Interviewer: The target is a zinc ribbon domain-containing protein from Eubacteriales: MKDIKNNISNLLKAMDKNTELDKEFKDSLLNVISSLVDKVEELQVNVETLDENVNLLNDDLSGVQDELFEELTLEELEEYDDEYCEVVCDKCHKPIYIEKDILNRSESIPCPYCGNEFEV

The starting design is a 92-residue minibinder: SPRERRMMTLLLSYIFFQLFKIVRGVLRGEMSVREARRRFEELYRQGAENADRESFQDVEQGYRRAMRFLAGEPNALERFLRFFRREMKRLQ

Predicted structure:
């Protein structure tokens, strides 16, 4: 979104300097561009709101399912802890968690912090 | 890109696992609420600095649920644990 706004700002500056363009044409183009930017921003807000609503509905649905089935326990989720291990990027020294299966496959890992590819 | 998606998966997995471990530490009486809040805020900051826009929305959801747990909101623990399970399955 910032890239689009920056490009629009640069376009508007160029249009202001061009005295050969009809003023009514420039004003109409500005209005269309501004309306499109406003609509895109409105859509972005709507998508974020929908995403939050979906997450809240998923939480509520999971709660209903548990009342009908087995409850979730910490012990069940601790099994994930057994499947993962902590490794440290050899360039930036920041930690990440990887699946232990990756250790068996000898794969290189892209550090999410600095982009360094390293093997574990 | 596939590489960027893999980087985000690794980042999110780390953040969500750390959130889970902190919640567990509070439940076991091994960590105070004040220290847990500080660490949740640090993980949120790490997400803000390193995650792309879409991945950061997921960080925000995890952070919000963890903070609701610290606040003692009804059903907050169960909502956090379900979020964690859902996200870890998705990231695998």
């Amino acid at each position: 979104m910032k890239d689009i706004k920056n490009n629009i700002s640069n376009l508007l500056k160029a249009m202001d300097k061009n005295t050969e363009l009809d003023k009514e044409f420039k004003d109409s183009l500005l209005n269309v561009i501004s309306s499109l930017v406003d609509k895109v921003e409105e859509l972005q807000v709507n998508v974020e709101t929908l995403d939050e609503n979906v997450n809240l509905l998923n939480d509520d649905l999971s709660g209903v399912q548990d009342e009908l089935f087995e409850e979730l326990t910490l012990e069940e989720l601790e099994e994930y802890d057994d499947e993962y291990c902590e490794v440290v990027c050899d360039k930036c020294h920041k930690p990440i968690y990887i699946e232990k299966d990756i250790l068996n496959r000898s794969e290189s890992i892209p550090c999410p912090y600095c982009g360094n590819e390293f093997e574990v | 890109s596939p590489r960027e998606r893999r980087m985000m998966t690794l980042l999110l997995s780390y953040i969500f696992f750390q959130l889970f471990k902190i919640v567990r530490g509070v439940l076991r009486g091994e960590m105070s609420v004040r220290e847990a809040r500080r660490r949740f805020e640090e993980l949120y900051r790490q997400g803000a600095e390193n995650a792309d826009r879409e991945s950061f929305q997921d960080v925000e959801q995890g952070y919000r649920r963890a903070m609701r747990f610290l606040a003692g909101e009804p059903n907050a623990l169960e909502r956090f644990l379900r979020f964690f399970r859902r996200e870890m399955k998705r990231l695998q």

Where do they meet?

Designer: Binder helix 1 runs from the target's strands and P112 loop to an acidic helix bearing E78 and D81. Binder helices 3 and 4 face more acidic surface, and helix 4 also covers target L72, L74 and L77. All structures and outcomes here come from computing and comparing predicted interfaces, not from measurement.

Interviewer: The opening round is F17W+R24E+R86A+Q92K. In helix 1, F17 touches target Y80, D81, Y84 and Y97, and R24 pairs with target E78 and D81. R86 pairs with target D59, and Q92 hydrogen-bonds to target E83. Rate the set: helps, hurts, or neutral?

Designer: Hurts, in the prediction. The binder shifts, and the salt bridges from positions 24 and 86 vanish. Losing positive charge against an acidic surface is a plausible cause, though no mutation is isolated.

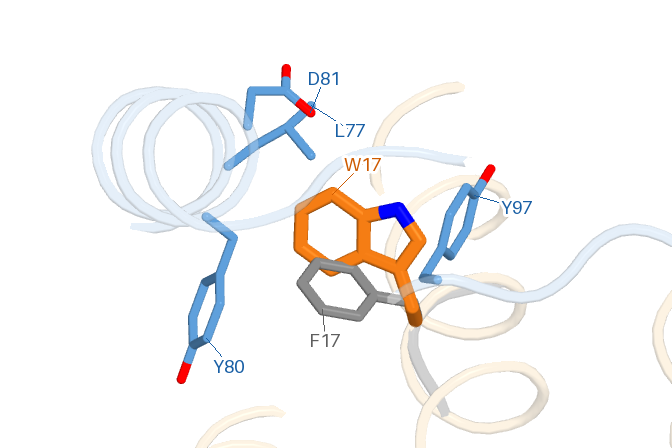
F17W near target L77, Y80, D81 and Y97, with the old binder laid onto the new pose (old side chain gray, new orange, target residues blue). Throughout, dashed lines are the polar contacts of just the one model drawn; only those that persist from model to model count as bonds in the text.

Interviewer: R24K+R65K swaps that same R24 and the helix 3 arginine paired with target D59. Would it count as affinity-maturing?

Designer: No, predicted affinity stays flat. K24 keeps the bridge to target D81, and K65 hydrogen-bonds to target S62. Retaining the charges seems sufficient.

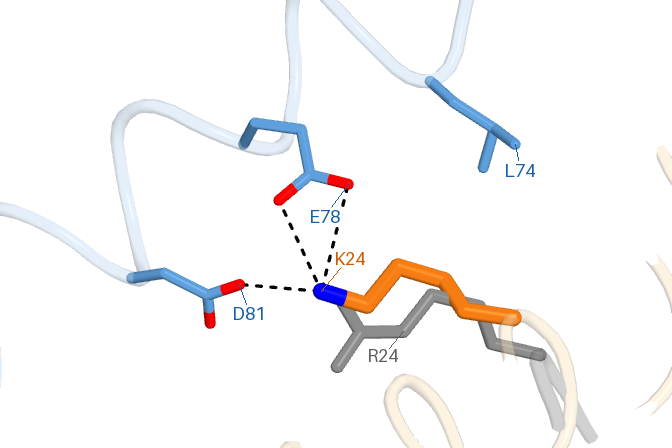
R24K beside target L74, E78 and D81.

Interviewer: M7, in helix 1, rests on target P110, C111 and P112. Does the M7R variant hold on more tightly?

Designer: Seemingly not; its modelled grip loosens. Arginine hydrogen-bonds to the backbone of target C111 and P112, but binder R24 loses its bridge to target E78. The proline-rich patch probably prefers an uncharged, greasy partner.

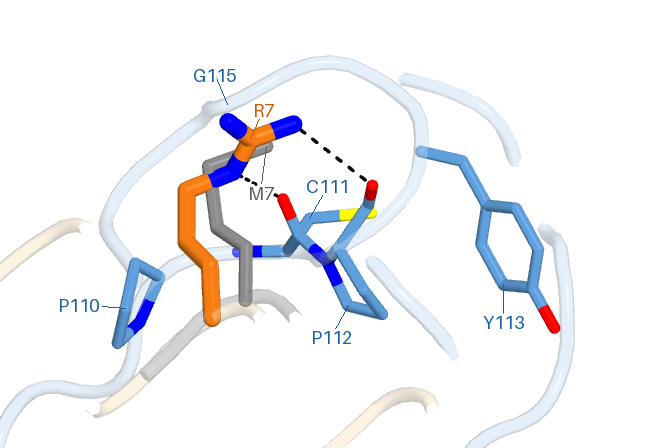
M7R beside target P110, C111 and P112.

Interviewer: F84, in helix 4, leans on target L77. How does F84M rate?

Designer: Neutral, as computed. Methionine still reaches that leucine while nearby contacts rearrange, so the ring appears dispensable.

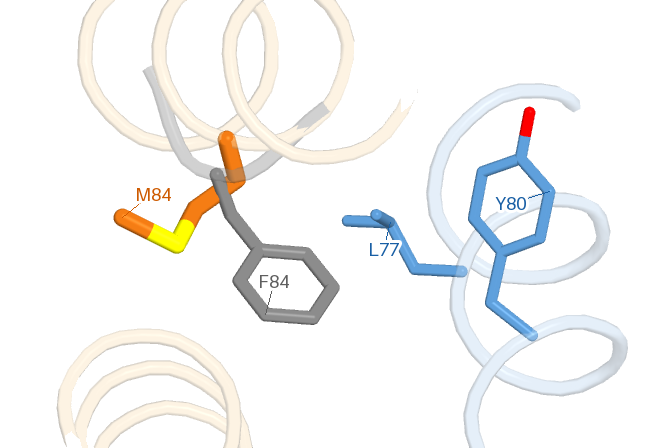
F84M beside target L77 and Y80.

Interviewer: Would R24K alone, at the bridges to target E78 and D81, mature affinity?

Designer: No, expected affinity is level. Lysine keeps both bridges and touches target L74, suggesting either positive side chain serves.

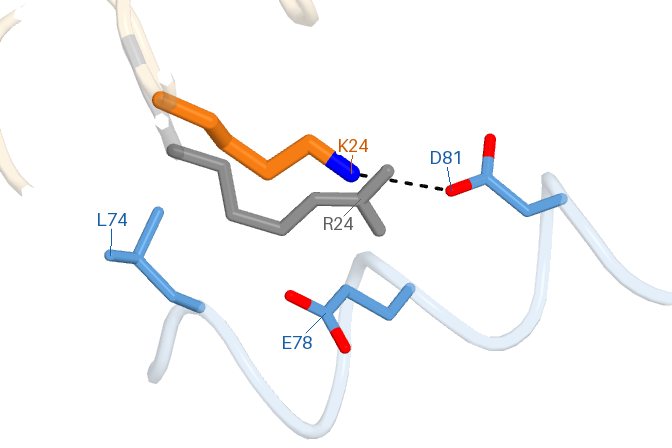
R24K with target L74, E78 and D81.

Interviewer: R24Q+Q57V changes that bridging arginine and a helix 3 glutamine with no stable partner. Is the hold tighter?

Designer: Seemingly not; it is predicted to loosen. Q24 hydrogen-bonds to target E78 but cannot form salt bridges, and V57 only grazes target V54. The missing charge is my suspect, although valine could contribute.

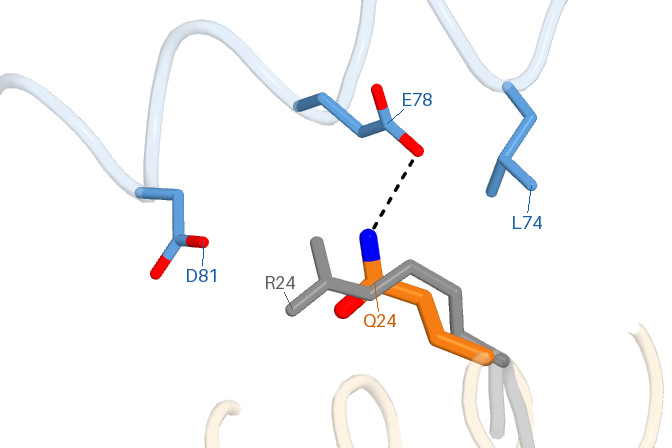
R24Q beside target L74, E78 and D81.

Interviewer: The binder's own E78, in helix 4, sits close to target D66. Does E78Q help, hurt, or do neither?

Designer: It helps in the prediction, and replaces the starting design as the incumbent. Q78 lies against target E71 and hydrogen-bonds to the backbone of target L72. The amide likely relieves repulsion between two acids while remaining polar enough for this surface.

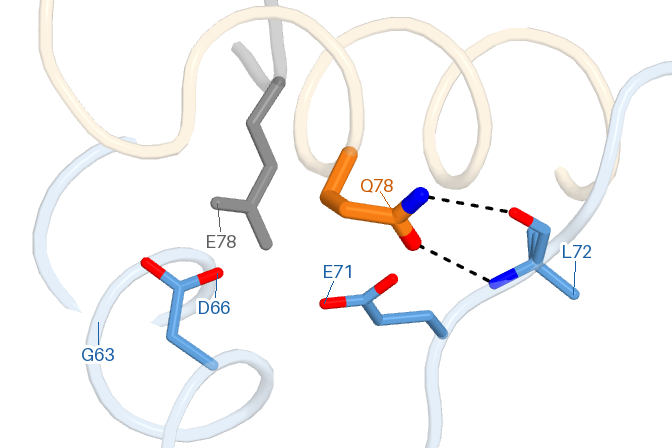
E78Q beside target D66, E71 and L72.

Interviewer: In helix 1, L10 contacts target I96, P110 and P112, and Q18 hydrogen-bonds to target Y97. Would L10F+Q18L be affinity-maturing?

Designer: No, computed affinity stays flat. F10 additionally reaches target I98, I102 and I109, while L18 trades the hydrogen bond for nonpolar contact. The effects might cancel, or both might be small.

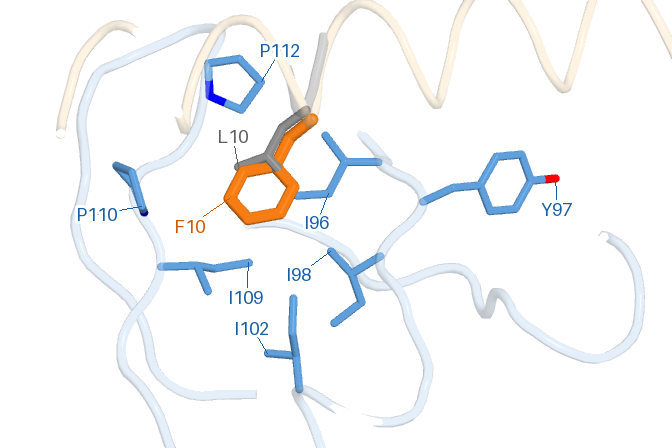
L10F among target I96, I98, I102, I109, P110 and P112.

Interviewer: L81, in helix 4, nestles against target L72 and L77. Does L81V grip more tightly?

Designer: Seemingly not; its predicted grip loosens greatly. Valine touches target T73 and L77 but loses L72, and binder F20 and R24 lose contacts too. A short, beta-branched residue probably underfills this leucine patch and unsettles the neighboring helix.

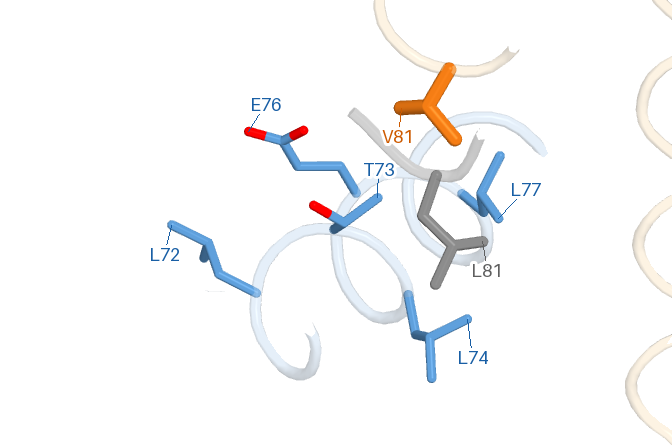
L81V beside target L72, T73, L74 and L77.

Interviewer: R85, a turn along, also lies on target L72 and L77. What is your rating of R85S?

Designer: Neutral, by prediction. Serine hardly reaches those leucines, so the arginine's contact apparently adds little.

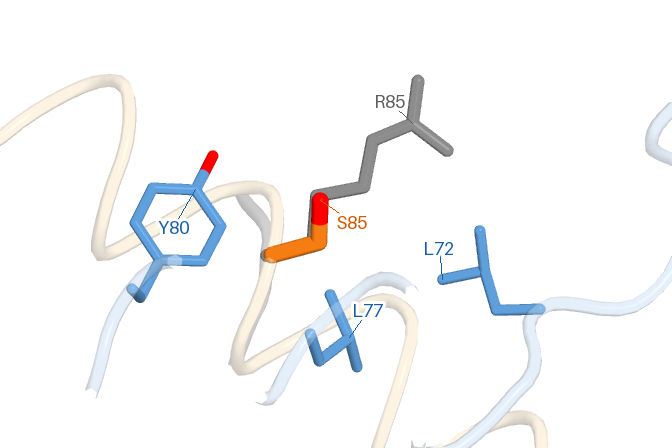
R85S beside target L72, L77 and Y80.

Interviewer: Next is K21R+R24K+Q57N+Q61E. K21 engages target D81 and Y97, and R24 target E78 and D81. In helix 3, Q57 touches target D51 and V54, and Q61 target N55 and N58. Does affinity mature?

Designer: No, modelled affinity is about unchanged. R21 and K24 preserve the salt bridges, while N57 and E61 barely reach the target. Those helix 3 contacts seem secondary.

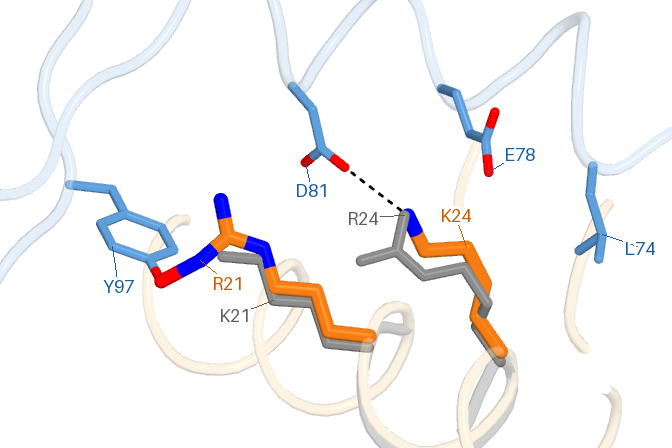
R24K and K21R beside target L74, E78, D81 and Y97.

Interviewer: Q18 hydrogen-bonds to target Y97, and N50, in helix 2, touches target Y113. Does Q18E+N50Y hold on more tightly?

Designer: Seemingly yes, in the model, and both join E78Q in the incumbent. E18 keeps its hydrogen bond and also presses against target Y97. Y50 stays on target Y113 and adds a hydrogen bond to target K94. Tyrosine's longer reach may explain the gain, but neither mutation appears alone.

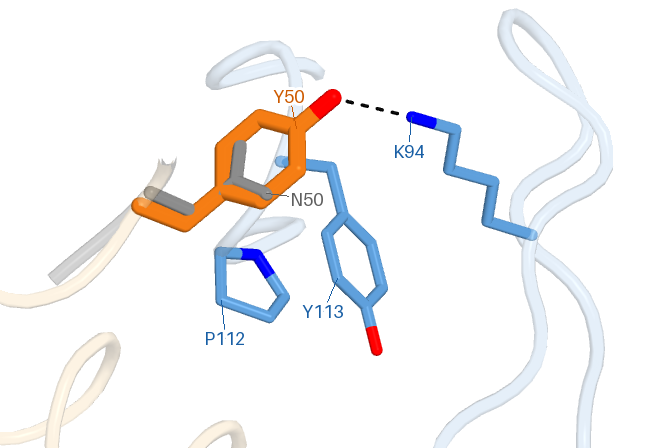
N50Y beside target K94, P112 and Y113.

Interviewer: L10 still sits on target I96, P110 and P112. Rate L10I: helps, hurts, or neutral?

Designer: Neutral, as predicted. Isoleucine meets the same partners, so this spot seems to accept several hydrophobic shapes.

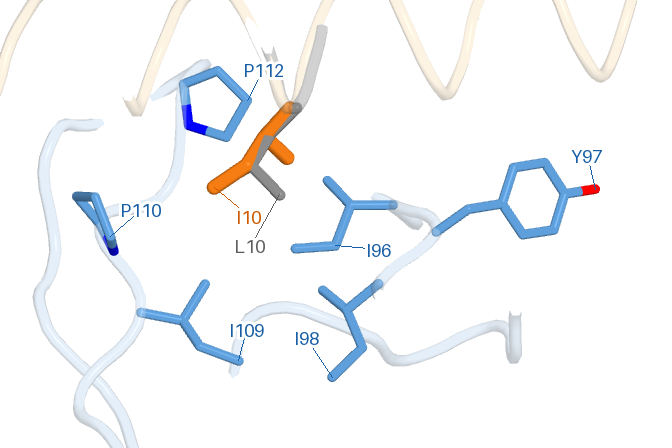
L10I beside target I96, P110 and P112.

Interviewer: K21 now hydrogen-bonds to target Y97, and Q46, in helix 2, brushes target Y113. Would K21Q+Q46V be a maturing change?

Designer: No, predicted affinity holds steady. Q21 keeps the hydrogen bond and V46 remains marginal. Charge looks optional at position 21.

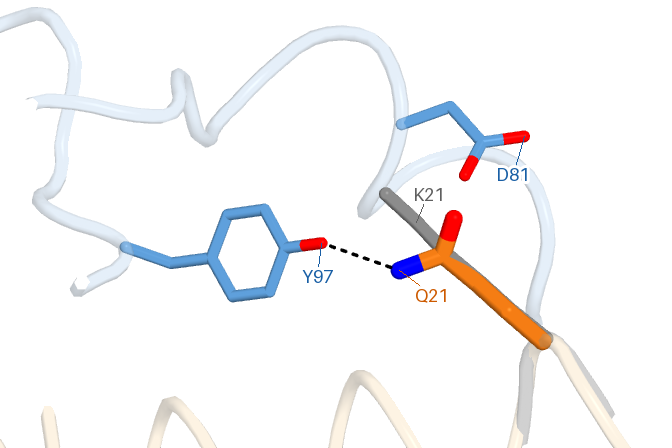
K21Q beside target D81 and Y97.

Interviewer: Consider Y14V+E18D+F84Y+Q92M. Y14 covers target P95, I96 and Y97, and E18 also meets that tyrosine. F84 touches target L77 and Y80, and terminal Q92 hydrogen-bonds to target E83, Y84 and E99. Is the grip tighter?

Designer: Seemingly not; the computed grip weakens. V14 loses target P95, D18 retains only its hydrogen bond, and M92 replaces hydrogen bonds with packing. The binder's new Y84 keeps the same partners. Thinner coverage of the strand or the lost polar bonds could be responsible.

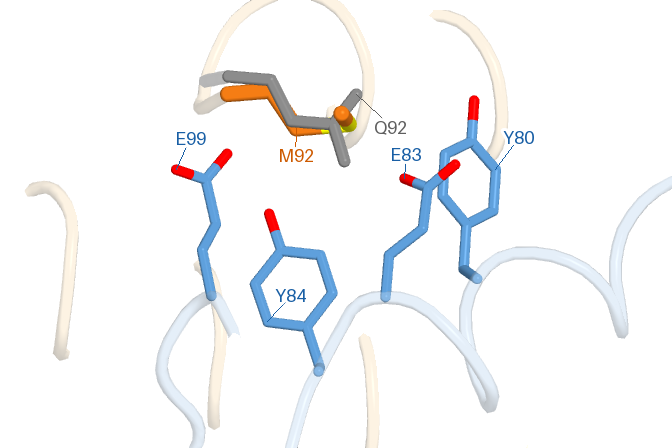
Q92M beside target Y80, E83, Y84 and E99.

Interviewer: R3, early in helix 1, touches target P110, bonds to the G115 backbone and pairs with E117. R64, in helix 3, engages target N55 and D59. How would you rate R3P+R64H?

Designer: Neutral, in the prediction. P3 just skims target P110, and H64 has no lasting contact. A new bridge from binder R53 to target D51 may compensate, but the contacts don't fully explain this tolerance.

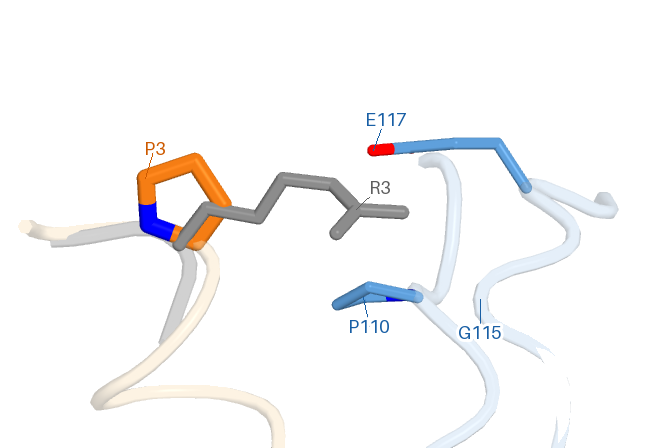
R3P beside target P110, G115 and E117.

Interviewer: This round is F17L+L27E+N75G+L81F. F17 lies among target Y80, D81, Y84 and Y97, and L27 touches target L74. Loop residue N75 hydrogen-bonds to target D66, and L81 meets target L72 and L77. Would the set be affinity-maturing?

Designer: Yes, it matures predicted affinity, and all four enter the incumbent. F81 spans target L72, L74 and L77. L17 gives up target Y80, E27 stays on target L74, and G75 loses contact, while binder K21 regains a bridge to target D81. Better filling of the leucine patch would fit valine's poor showing, but F81 cannot take sole credit.

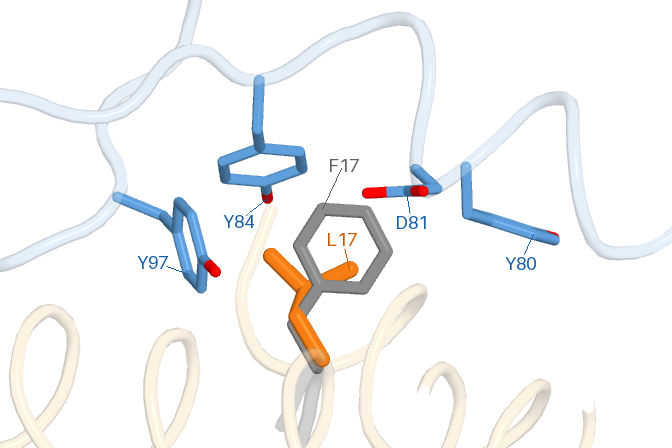
F17L beside target Y80, D81, Y84 and Y97.

Interviewer: R79, in helix 4, touches target S62 and pairs with target D66. Does R79Y hold on more tightly?

Designer: Seemingly not; its modelled grip stays similar, although tyrosine finds no stable partner. Binder R82 also pairs with target D66, perhaps making R79 redundant.

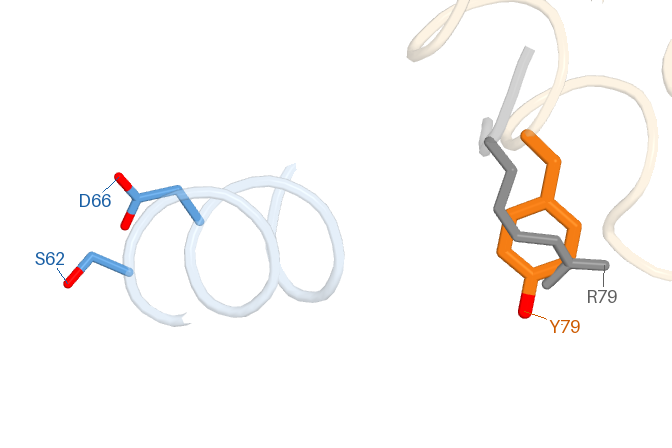
R79Y beside target S62 and D66.

Interviewer: Take R24L+R28V+R53F+F81Y. R24 bridges to target E78 and D81, R28 also pairs with that E78, R53 grazes target V47, and F81 covers the leucine patch. Helps, hurts, or neutral?

Designer: Hurts badly, in the prediction. The binder shifts, and L24 and V28 make no salt bridges. Y81 leaves the leucines for target F69, T73 and E76, hydrogen-bonding to the glutamate. Lost charge and a hydroxyl ill suited to a greasy patch may both contribute.

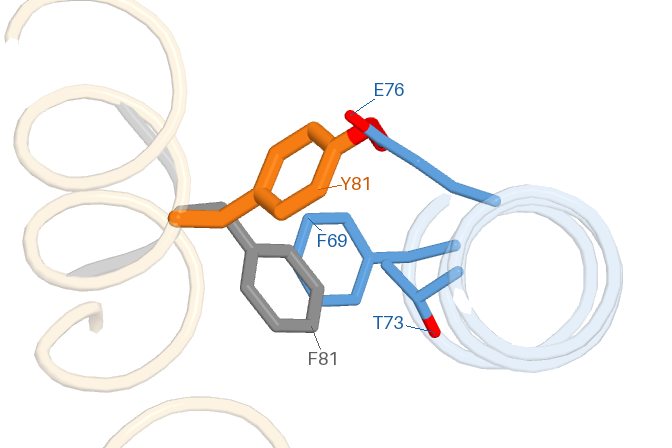
F81Y near target F69, T73 and E76, with the old binder laid onto the new pose.

Interviewer: Which design ranks highest overall?

Designer: The one carrying F17L+Q18E+L27E+N50Y+N75G+E78Q+L81F. It ranks far above the start, with a confidently predicted interface: SPRERRMMTLLLSYIFLELFKIVRGVERGEMSVREARRRFEELYRQGAEYADRESFQDVEQGYRRAMRFLAGEPGALQRFFRFFRREMKRLQ

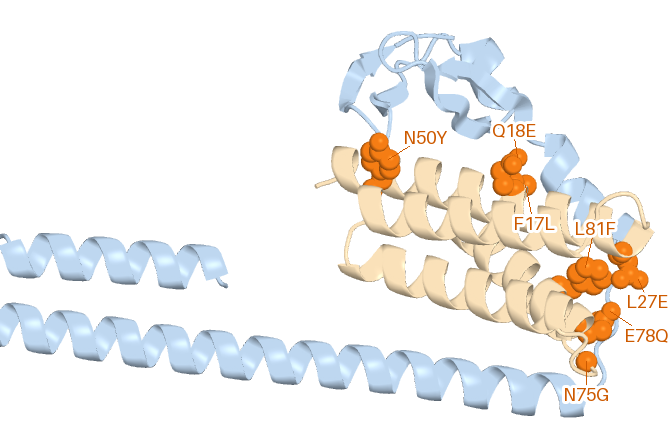
The whole final complex, with the target pale blue, the binder pale orange and side chains that differ from the start as orange spheres.

Interviewer: What does this target want from a binder?

Designer: The predictions favor a large nonpolar residue at binder position 81, against target L72, L74 and L77, and methionine over arginine at 7, against the target's prolines. They favor a neutral amide over an acid at binder 78, near target D66. Single mutations support each of these.

Combined mutations suggest keeping arginine or lysine at 24 for target E78 and D81, tyrosine at 14 along the strand, and glutamine at 92, and they favor glutamate at 18 together with tyrosine at 50. Binder positions 10 and 84 accept different hydrophobic residues, while the arginines at 3, 64, 79 and 85 look replaceable.

The predictions argue against shrinking 81 to valine, charging 7 or, less certainly, removing the positive charge at 24. Extra contacts alone do not ensure a better predicted interface.